# A minibinder on the C-terminal face of adenylyl-sulfate kinase

The surface covered by this 66-residue minibinder lay mostly near the C terminus of adenylyl-sulfate kinase from the Bacteroidota/Chlorobiota group. It comprised a helical stretch, the strand and loop leading into it, and nearby residues from earlier in the chain. All structures and binding effects described here were inferred by computation, and none was observed experimentally.

Target sequence: MQTGHSILIITGPAGSGKTSAAETVFDLLSAKKIPSAVIDFDWLTAAYPPPADDRFNFRLGILNLRSILPNYIAKGINLFVIPTVVESEEEIKVFNELISGSDIYVVRLKAAPATLHKRLEKREIGSLLNWHKKRALELIEMFESKQLEDIIIDTENKSIESIAEEILLVWPGKTK

Starting binder: NSEKDEDKFFKFFLKFLEENFSFADSISDSIKYKAFERFFKEFLKEKGGKNVTFEEFEEFLKRKIL

Computed backbone of the complex, before any changes:
Amino acid sequence: MQTGHSILIITGPAGSGKTSAAETVFDLLSAKKIPSAVIDFDWLTAAYPPPADDRFNFRLGILNLRSILPNYIAKGINLFVIPTVVESEEEIKVFNELISGSDIYVVRLKAAPATLHKRLEKREIGSLLNWHKKRALELIEMFESKQLEDIIIDTENKSIESIAEEILLVWPGKTK
Amino acid sequence: NSEKDEDKFFKFFLKFLEENFSFADSISDSIKYKAFERFFKEFLKEKGGKNVTFEEFEEFLKRKIL
């Protein structure tokens, strides 16, 4: 049995299903009686206004996460599922350093631009829809350029349960 | 040789997935192979370089996956 802590980052562009996949991974682990936590990083950053030099409040999210993680660890949680956009290796390193000695694994969810836009059209309205569509394309380009992930999981024509099962199959922290 | 043996174990791994996971058909080949590489490496490490059998690998996979 692994005695350390494992962090799973589920990343990808807007509309890729990061949150749904993370929640489903958590549900599957819970059904198997495997202690774990899912922490939606976006909720830890949701504060207005953001600093001009940190428009997505990454620093605030990290301060919050650093404050709450000891509570989970004290409860005996060793597996952490965190849906979030990561845009650099430095950000991934920041997540990894939150828990001394932890391993970190980055899964990128992939879908065609048209699929992402269709999913966004179901959730967004008005002028925000165009912003999210543009942002999704920017993130696709960034992910293809930087290759921050350990593995890519294609989401086209797959159920969220199938995607979550693929994540569990490849995540080293879970299969120890 | 070990490369031919690895191919046989990969085919065994694929059969194991098909028999134990209803979603096996939807898993991409690259995901299957990536998972196999890690599990087989860990399996060989656990066995300390001794000759190995499909039955031993199946027992290993059941512990790690199921």
């Amino acid at each position: 049995m692994q005695t350390g802590h494992s962090i799973l980052i589920i990343t990808g562009p807007a509309g890729s299903g990061k949150t749904s996949a993370a929640e489903t991974v958590f549900d599957l682990l819970s059904a198997k009686k495997i202690p774990s936590a899912v922490i939606d990083f976006d909720w830890l950053t949701a504060a207005y206004p953001p600093p001009a030099d940190d428009r997505f409040n990454f620093r605030l999210g990290i301060l919050n996460l650093r404050s709450i993680l000891p509570n989970y660890i004290a409860k005996g949680i060793n597996l952490f599922v965190i849906p979030t956009v990561v845009e650099s290796e430095e950000e991934i390193k920041v997540f990894n350093e939150l828990i001394s000695g932890s391993d970190i694994y980055v899964v990128r969810l992939k879908a065609a631009p048209a699929t992402l836009h269709k999913r966004l059209e179901k959730r967004e309205i008005g002028s925000l829809l165009n912003w999210h569509k543009k942002r999704a394309l920017e993130l696709i380009e960034m992910f293809e350029s930087k290759q921050l992930e350990d593995i890519i999981i294609d989401t086209e024509n797959k159920s969220i349960e199938s995607i979550a099962e693929e994540i569990l199959l490849v995540w080293p922290g879970k299969t120890k | 040789n070990s490369e031919k043996d690895e191919d046989k174990f990969f085919k065994f791994f694929l059969k194991f997935l098909e028999e134990n996971f209803s979603f096996a058909d939807s898993i991409s080949d690259s995901i299957k192979y990536k998972a196999f590489e890690r599990f087989f490496k860990e399996f060989l490490k656990e066995k300390g370089g001794k000759n190995v059998t499909f039955e031993e690998f199946e027992e290993f996979l059941k512990r790690k996956i199921l």

On the target, a strand bearing I151 and a loop bearing K158 led into a helix displaying E161, S162, E165, E166, L169 and V170. W171, P172, K174 and T175 followed near the chain's end. Every replacement was in the binder, and each mutant was built on the running best and compared with it.

## The target's glutamates and the surrounding surface

Introducing F23H + I31S was predicted to raise binding to the target. The starting design had no reliable placement, whereas this mutant settled against the target helix. Binder H23, in a loop, lay against target E161, S162 and E165, hydrogen bonding to E165 through both side chain and backbone. Binder S31, on helix 2, hydrogen bonded to target E166. Hydrogen-bond donors plausibly suited this acidic patch better than the hydrophobic originals, although neither replacement was tested alone. Both were carried forward.

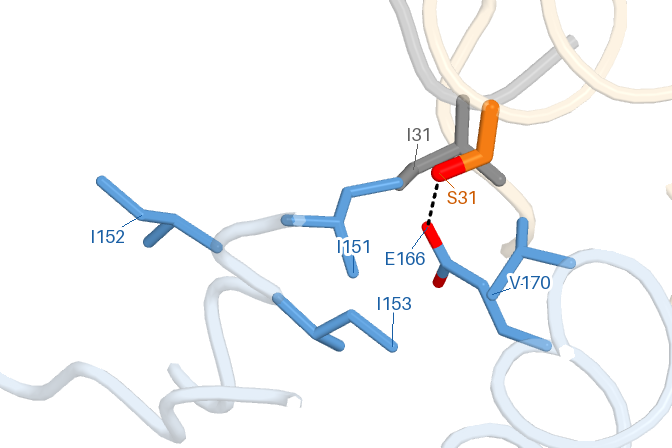
I31S near target I151, I153, E166 and V170, with the old side chain in gray, the new one in orange and target residues in blue. In every panel, a dashed line is a polar contact in that particular model; the text follows the consensus of the predictions, so the two can differ.

For F21M + S31G + K64M + L66R, predicted affinity fell far below the running best. The mutant could not be placed with confidence. Binder F21 had rested on target E165 and L169, K64 on helix 3 had bonded to the backbone of target T175, and L66 had only grazed the target. Glycine at 31 removed the hydroxyl facing target E166 and may also have loosened helix 2.

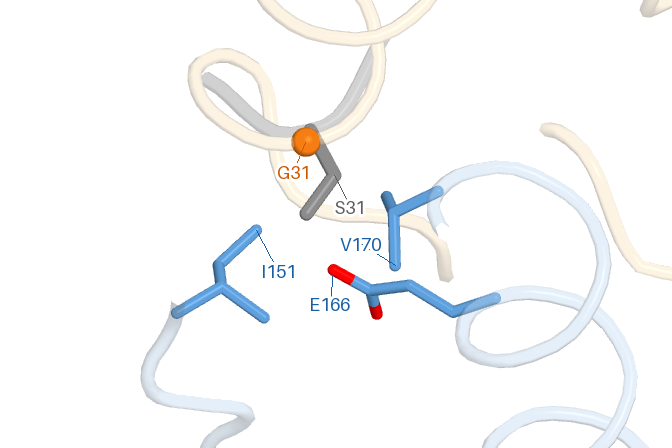
S31G beside target I151, E166 and V170.

The modelled interface after S31Y + K32W + R38V + I65N was much less stable. No dependable pose remained. Tyrosine may have been too large for the serine's place beside target E166. Valine could not reproduce the hydrogen bonds from binder R38, on helix 2, to target T175 and the L169 backbone. Binder K32 had made no lasting contact, while I65 had used its backbone to bond with target K32 and K174.

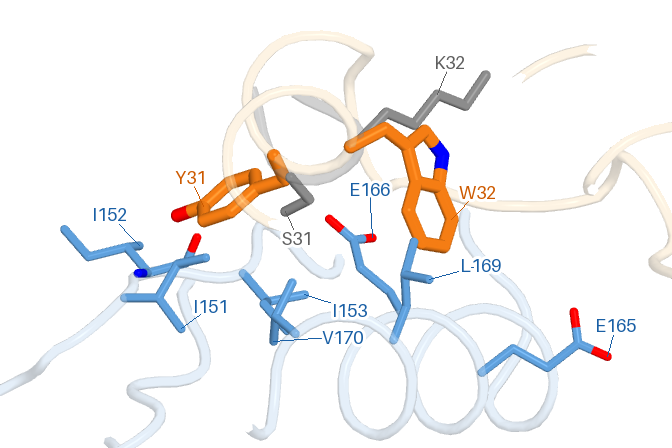
S31Y + K32W, laid onto the earlier pose, near target I151, E165, E166 and L169.

Probably, K4P + K15E left the binder holding the target about as tightly as before, by prediction. Both positions lay on binder helix 1, and neither had a steady target contact before or after. That could explain why even a proline and a charge reversal were tolerated. The pair was not kept.

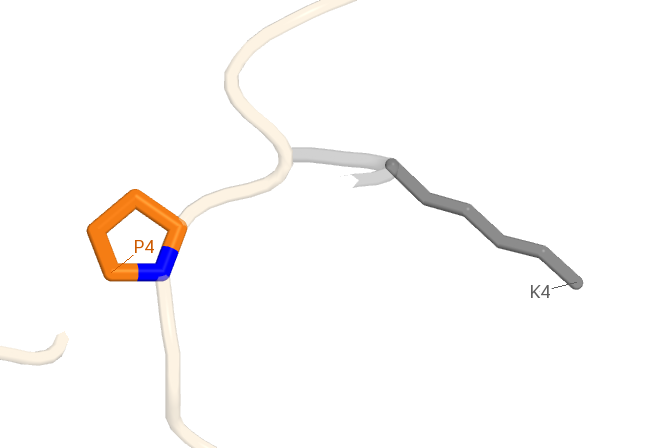
K4P, with the old binder laid onto the new pose and no target residue close enough to draw.

Introducing H23D + S26V + S31G was predicted to lower binding sharply. The binder's position became uncertain. Aspartate at 23 would have brought negative charge toward target E161 and E165, while glycine again removed the side chain bonded to target E166. Binder loop residue S26 had reached target K158 through a backbone hydrogen bond, which valine could in principle keep, though its branching might have disturbed the loop.

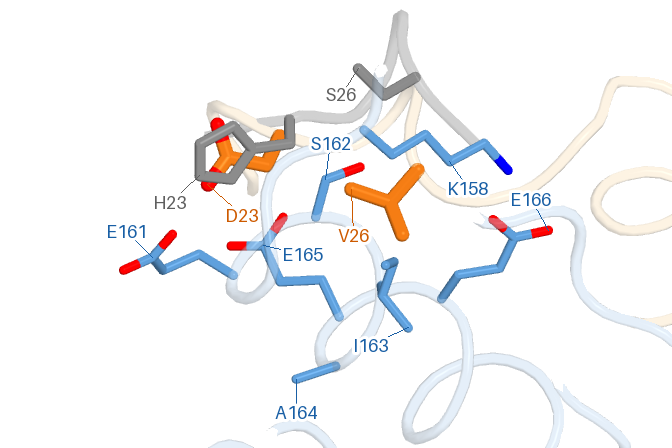
H23D + S26V, laid onto the earlier pose, near target K158, E161, S162 and E165.

## Around target L169

With I27F + A35D, computed affinity dropped far below the running best. No trustworthy pose was found. Binder loop residue I27 had leaned on target E166 and L169, and A35 on helix 2 had sat against the same leucine. Pressing an aspartate onto a hydrophobic side chain would be costly, but this pair alone could not separate that cost from the effect of the larger ring at 27.

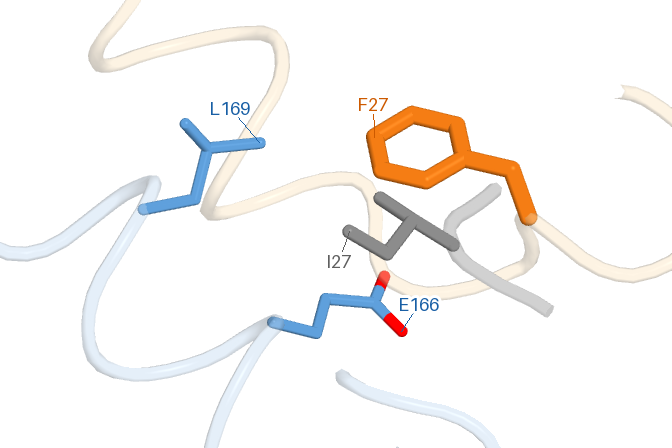
I27F, laid onto the earlier pose, beside target E166 and L169.

The interface after L17E + A35G + F39Y + L66K was predicted to be far less stable. The model no longer settled on a placement. Binder L17, on helix 1, and A35 had both touched target L169, so the mutant put a charge at one nonpolar contact and removed the methyl group from another. F39Y added a hydroxyl to a ring that had rested on target T175, and L66K altered a marginal contact. Poorer burial of target L169 was a plausible cause.

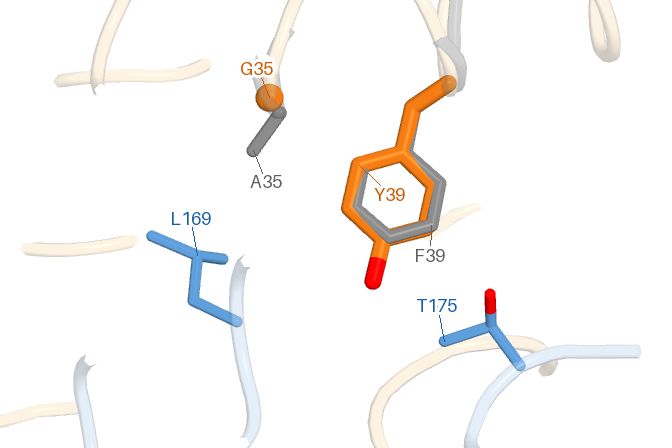
F39Y + A35G, laid onto the earlier pose, near target L169 and T175.

H23F + S26A + K64Q probably left the binder gripping the target much less tightly, according to the prediction. Like the starting design, which also had F23, it lacked a convincing pose. Phenylalanine could not supply the histidine's side-chain hydrogen bond to target E165. However, the loop position bonded to target K158 and the lysine beside target T175 changed too, so the histidine's role was not isolated.

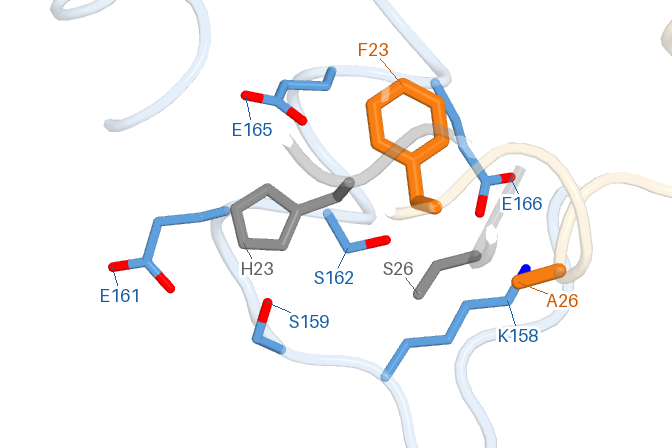
H23F + S26A near target K158, E161, S162, E165 and E166.

## From the target helix to the chain's end

Introducing F13Q + F21Q + R38F + K64E was expected to weaken binding greatly. The complex had no well-defined arrangement. Binder F21 had covered target E165 and L169, and F13 had brushed L169. Glutamines there made the patch more polar and may have weakened the binder's own core. Phenylalanine at 38 and glutamate at 64 also lacked the side-chain donors that had reached the target's L169 backbone and T175.

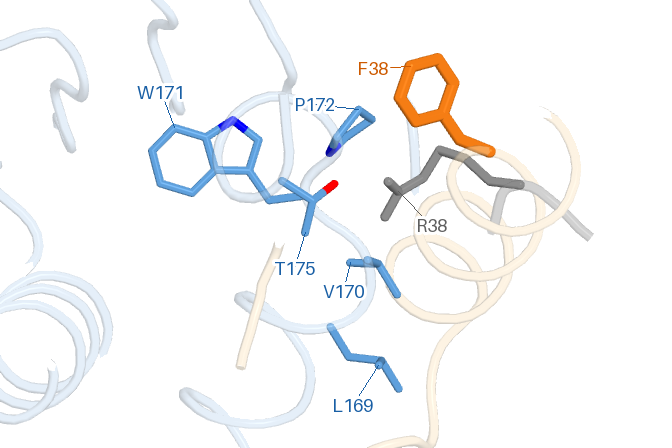
R38F, laid onto the earlier pose, near target L169, W171, P172 and T175.

For F21A + R38Q + K64L, modelled affinity decreased relative to the running best. Here a pose survived and showed the losses. Binder A21 no longer held target E165 or L169. Q38 still touched target P172 but lost the arginine's hydrogen bonds, and L64 stayed against target T175 without bonding to its backbone. Elsewhere, binder H23 lost a hydrogen bond to target E165, while S26 gained one to target S162. That gain apparently did not cover the losses.

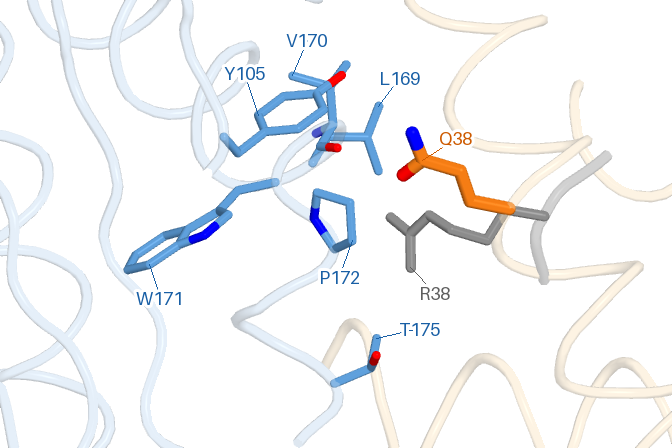
R38Q near target L169, V170, P172 and T175.

The predicted interface after S22H + I27Q + F39A was far less stable. The binder could not be located reliably on the target. Glutamine put a polar group where binder I27 had covered target E166 and L169, and alanine removed the ring that had met target T175, perhaps also leaving a gap within the binder. Binder S22 had only skimmed target E165, so its contacts said little about the histidine.

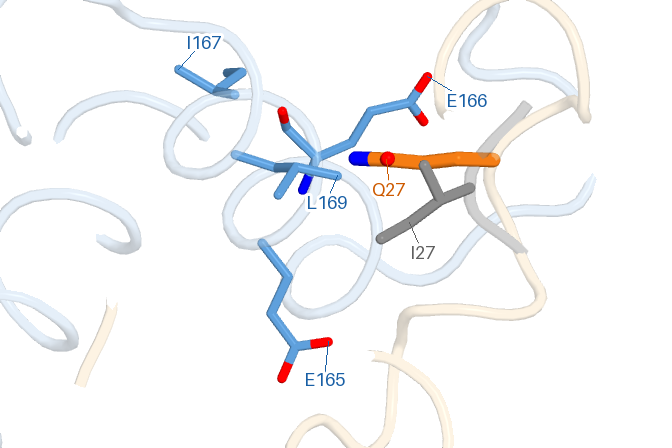
I27Q, laid onto the earlier pose, beside target E165, E166 and L169.

R38Y + F39W + K64F probably left the binder just as tightly bound in the model. Binder Y38 kept the contact with target P172 and the hydrogen bond to T175. The bond to the target L169 backbone passed from position 38 to W39, which also lay against T175. Binder F64 lost the lysine's bond to target T175 but stayed beside it and made a backbone bond to target K174, while binder L66 gained one to target K32. The exchanges appeared to balance, and the mutant was not kept.

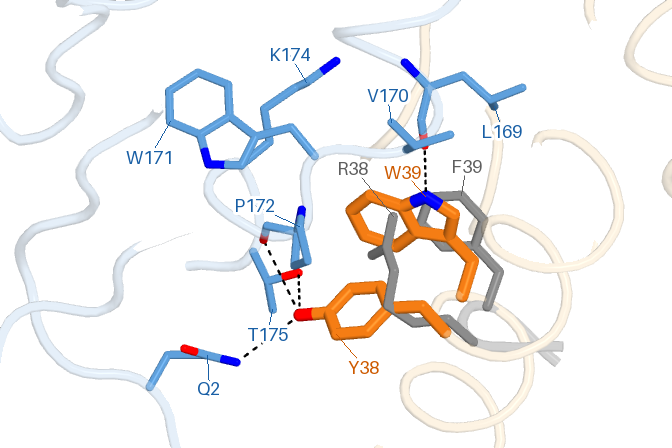
R38Y + F39W near target L169, P172, K174 and T175.

Introducing S31K + R38E was predicted to lower binding steeply. No credible pose emerged. Lysine might have seemed a natural partner for target E166, but it may have been too long for the space that binder S31 occupied. Glutamate at 38 could not donate a hydrogen bond to the target L169 backbone and brought negative charge near an acidic helix. Either replacement could have been responsible.

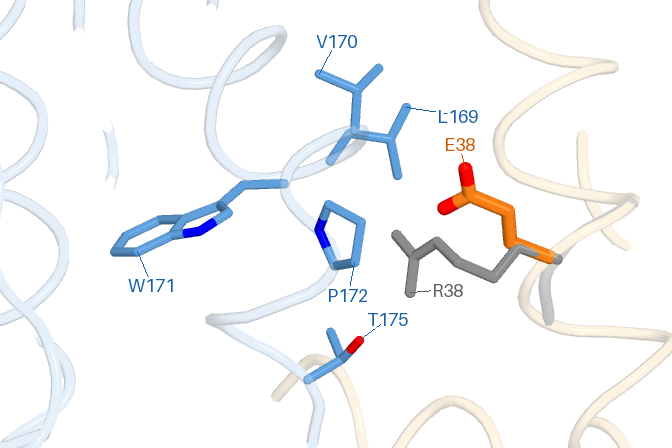
R38E, laid onto the earlier pose, near target L169, V170, P172 and T175.

## Across the target helix and its flanks

With I27F + R38Y + I65L, predicted affinity rose far above the running best. Binder F27 spread over target E165 as well as E166 and L169. Binder L65 lay against target L169, whereas I65 had made backbone bonds to target K32 and K174. Y38 retained contact with target P172 without the arginine's hydrogen bonds, and binder S26 gained contact with target K158 and a hydrogen bond to S162. Fuller nonpolar coverage of the helix plausibly outweighed the lost bonds, though no single replacement could be credited. The result also pointed toward A35D as the likelier problem in the earlier I27F mutant. All three replacements were carried forward.

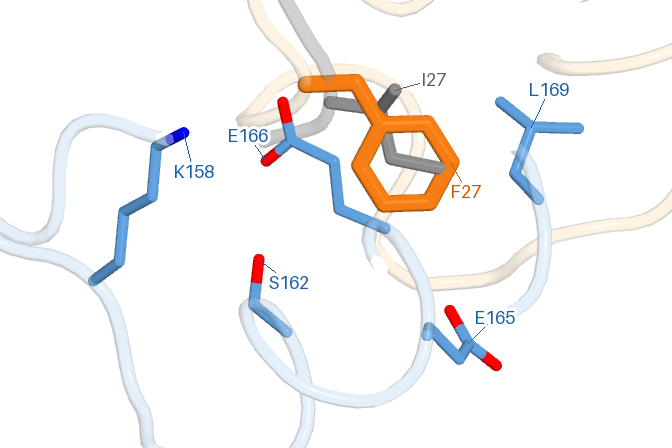
I27F near target K158, S162, E165, E166 and L169.

The computed interface after S22P + S30E + F39L + K47M was more stable again. Binder E30, on helix 2, rested against target I151, which the serine had scarcely reached. L39 only grazed target T175, but neighbouring binder Y38 gained a hydrogen bond to the target L169 backbone and contacts with V170 and W171. The smaller leucine may have given the tyrosine room to settle. Binder P22 remained marginal at target E165, and position 47 still had no steady contact, so contacts did not explain any contribution from those two. All four replacements were kept.

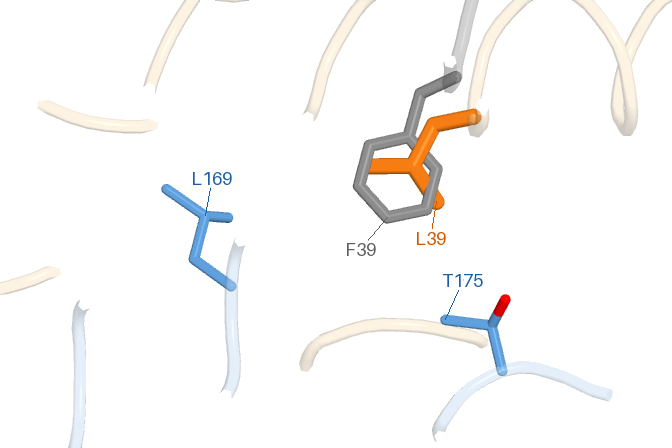
F39L near target L169 and T175.

## What the target wants from a binder

The overall best design carried F23H + I31S, I27F + R38Y + I65L and S22P + S30E + F39L + K47M. It had a confidently modelled interface and was predicted to bind far better than the start.

Best binder: NSEKDEDKFFKFFLKFLEENFPHADSFSDESKYKAFEYLFKEFLKEMGGKNVTFEEFEEFLKRKLL

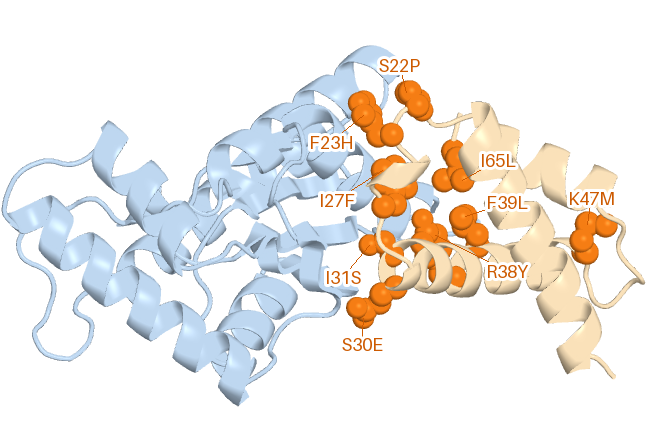
The whole final complex, with the target in pale blue, the binder in pale orange and side chains that differ from the start as orange spheres.

The predictions favored a nonpolar enclosure for target L169, built from binder L17, F27, a small A35 and L65. Along the acidic part of the helix, they favored compact hydrogen-bonding residues: binder H23 at target E165, S26 at S162 and K158, and S31 at E166, supported by the S28 backbone. At the flanks, the long side chains of binder E30 and K34 covered target I151, while Y38 offered both a ring and a hydroxyl to target L169 through T175. Binder E42 and K64 bonded to target T175, and the backbones of binder K64 and L65 reached target K174 and K32, respectively.

Because replacements always came in groups, the warnings remained inferences. The predictions disfavored mutants with charged or polar side chains against target L169, an acid at binder position 23 or 38, a return to phenylalanine at 23, or glycine or a large residue in place of binder S31.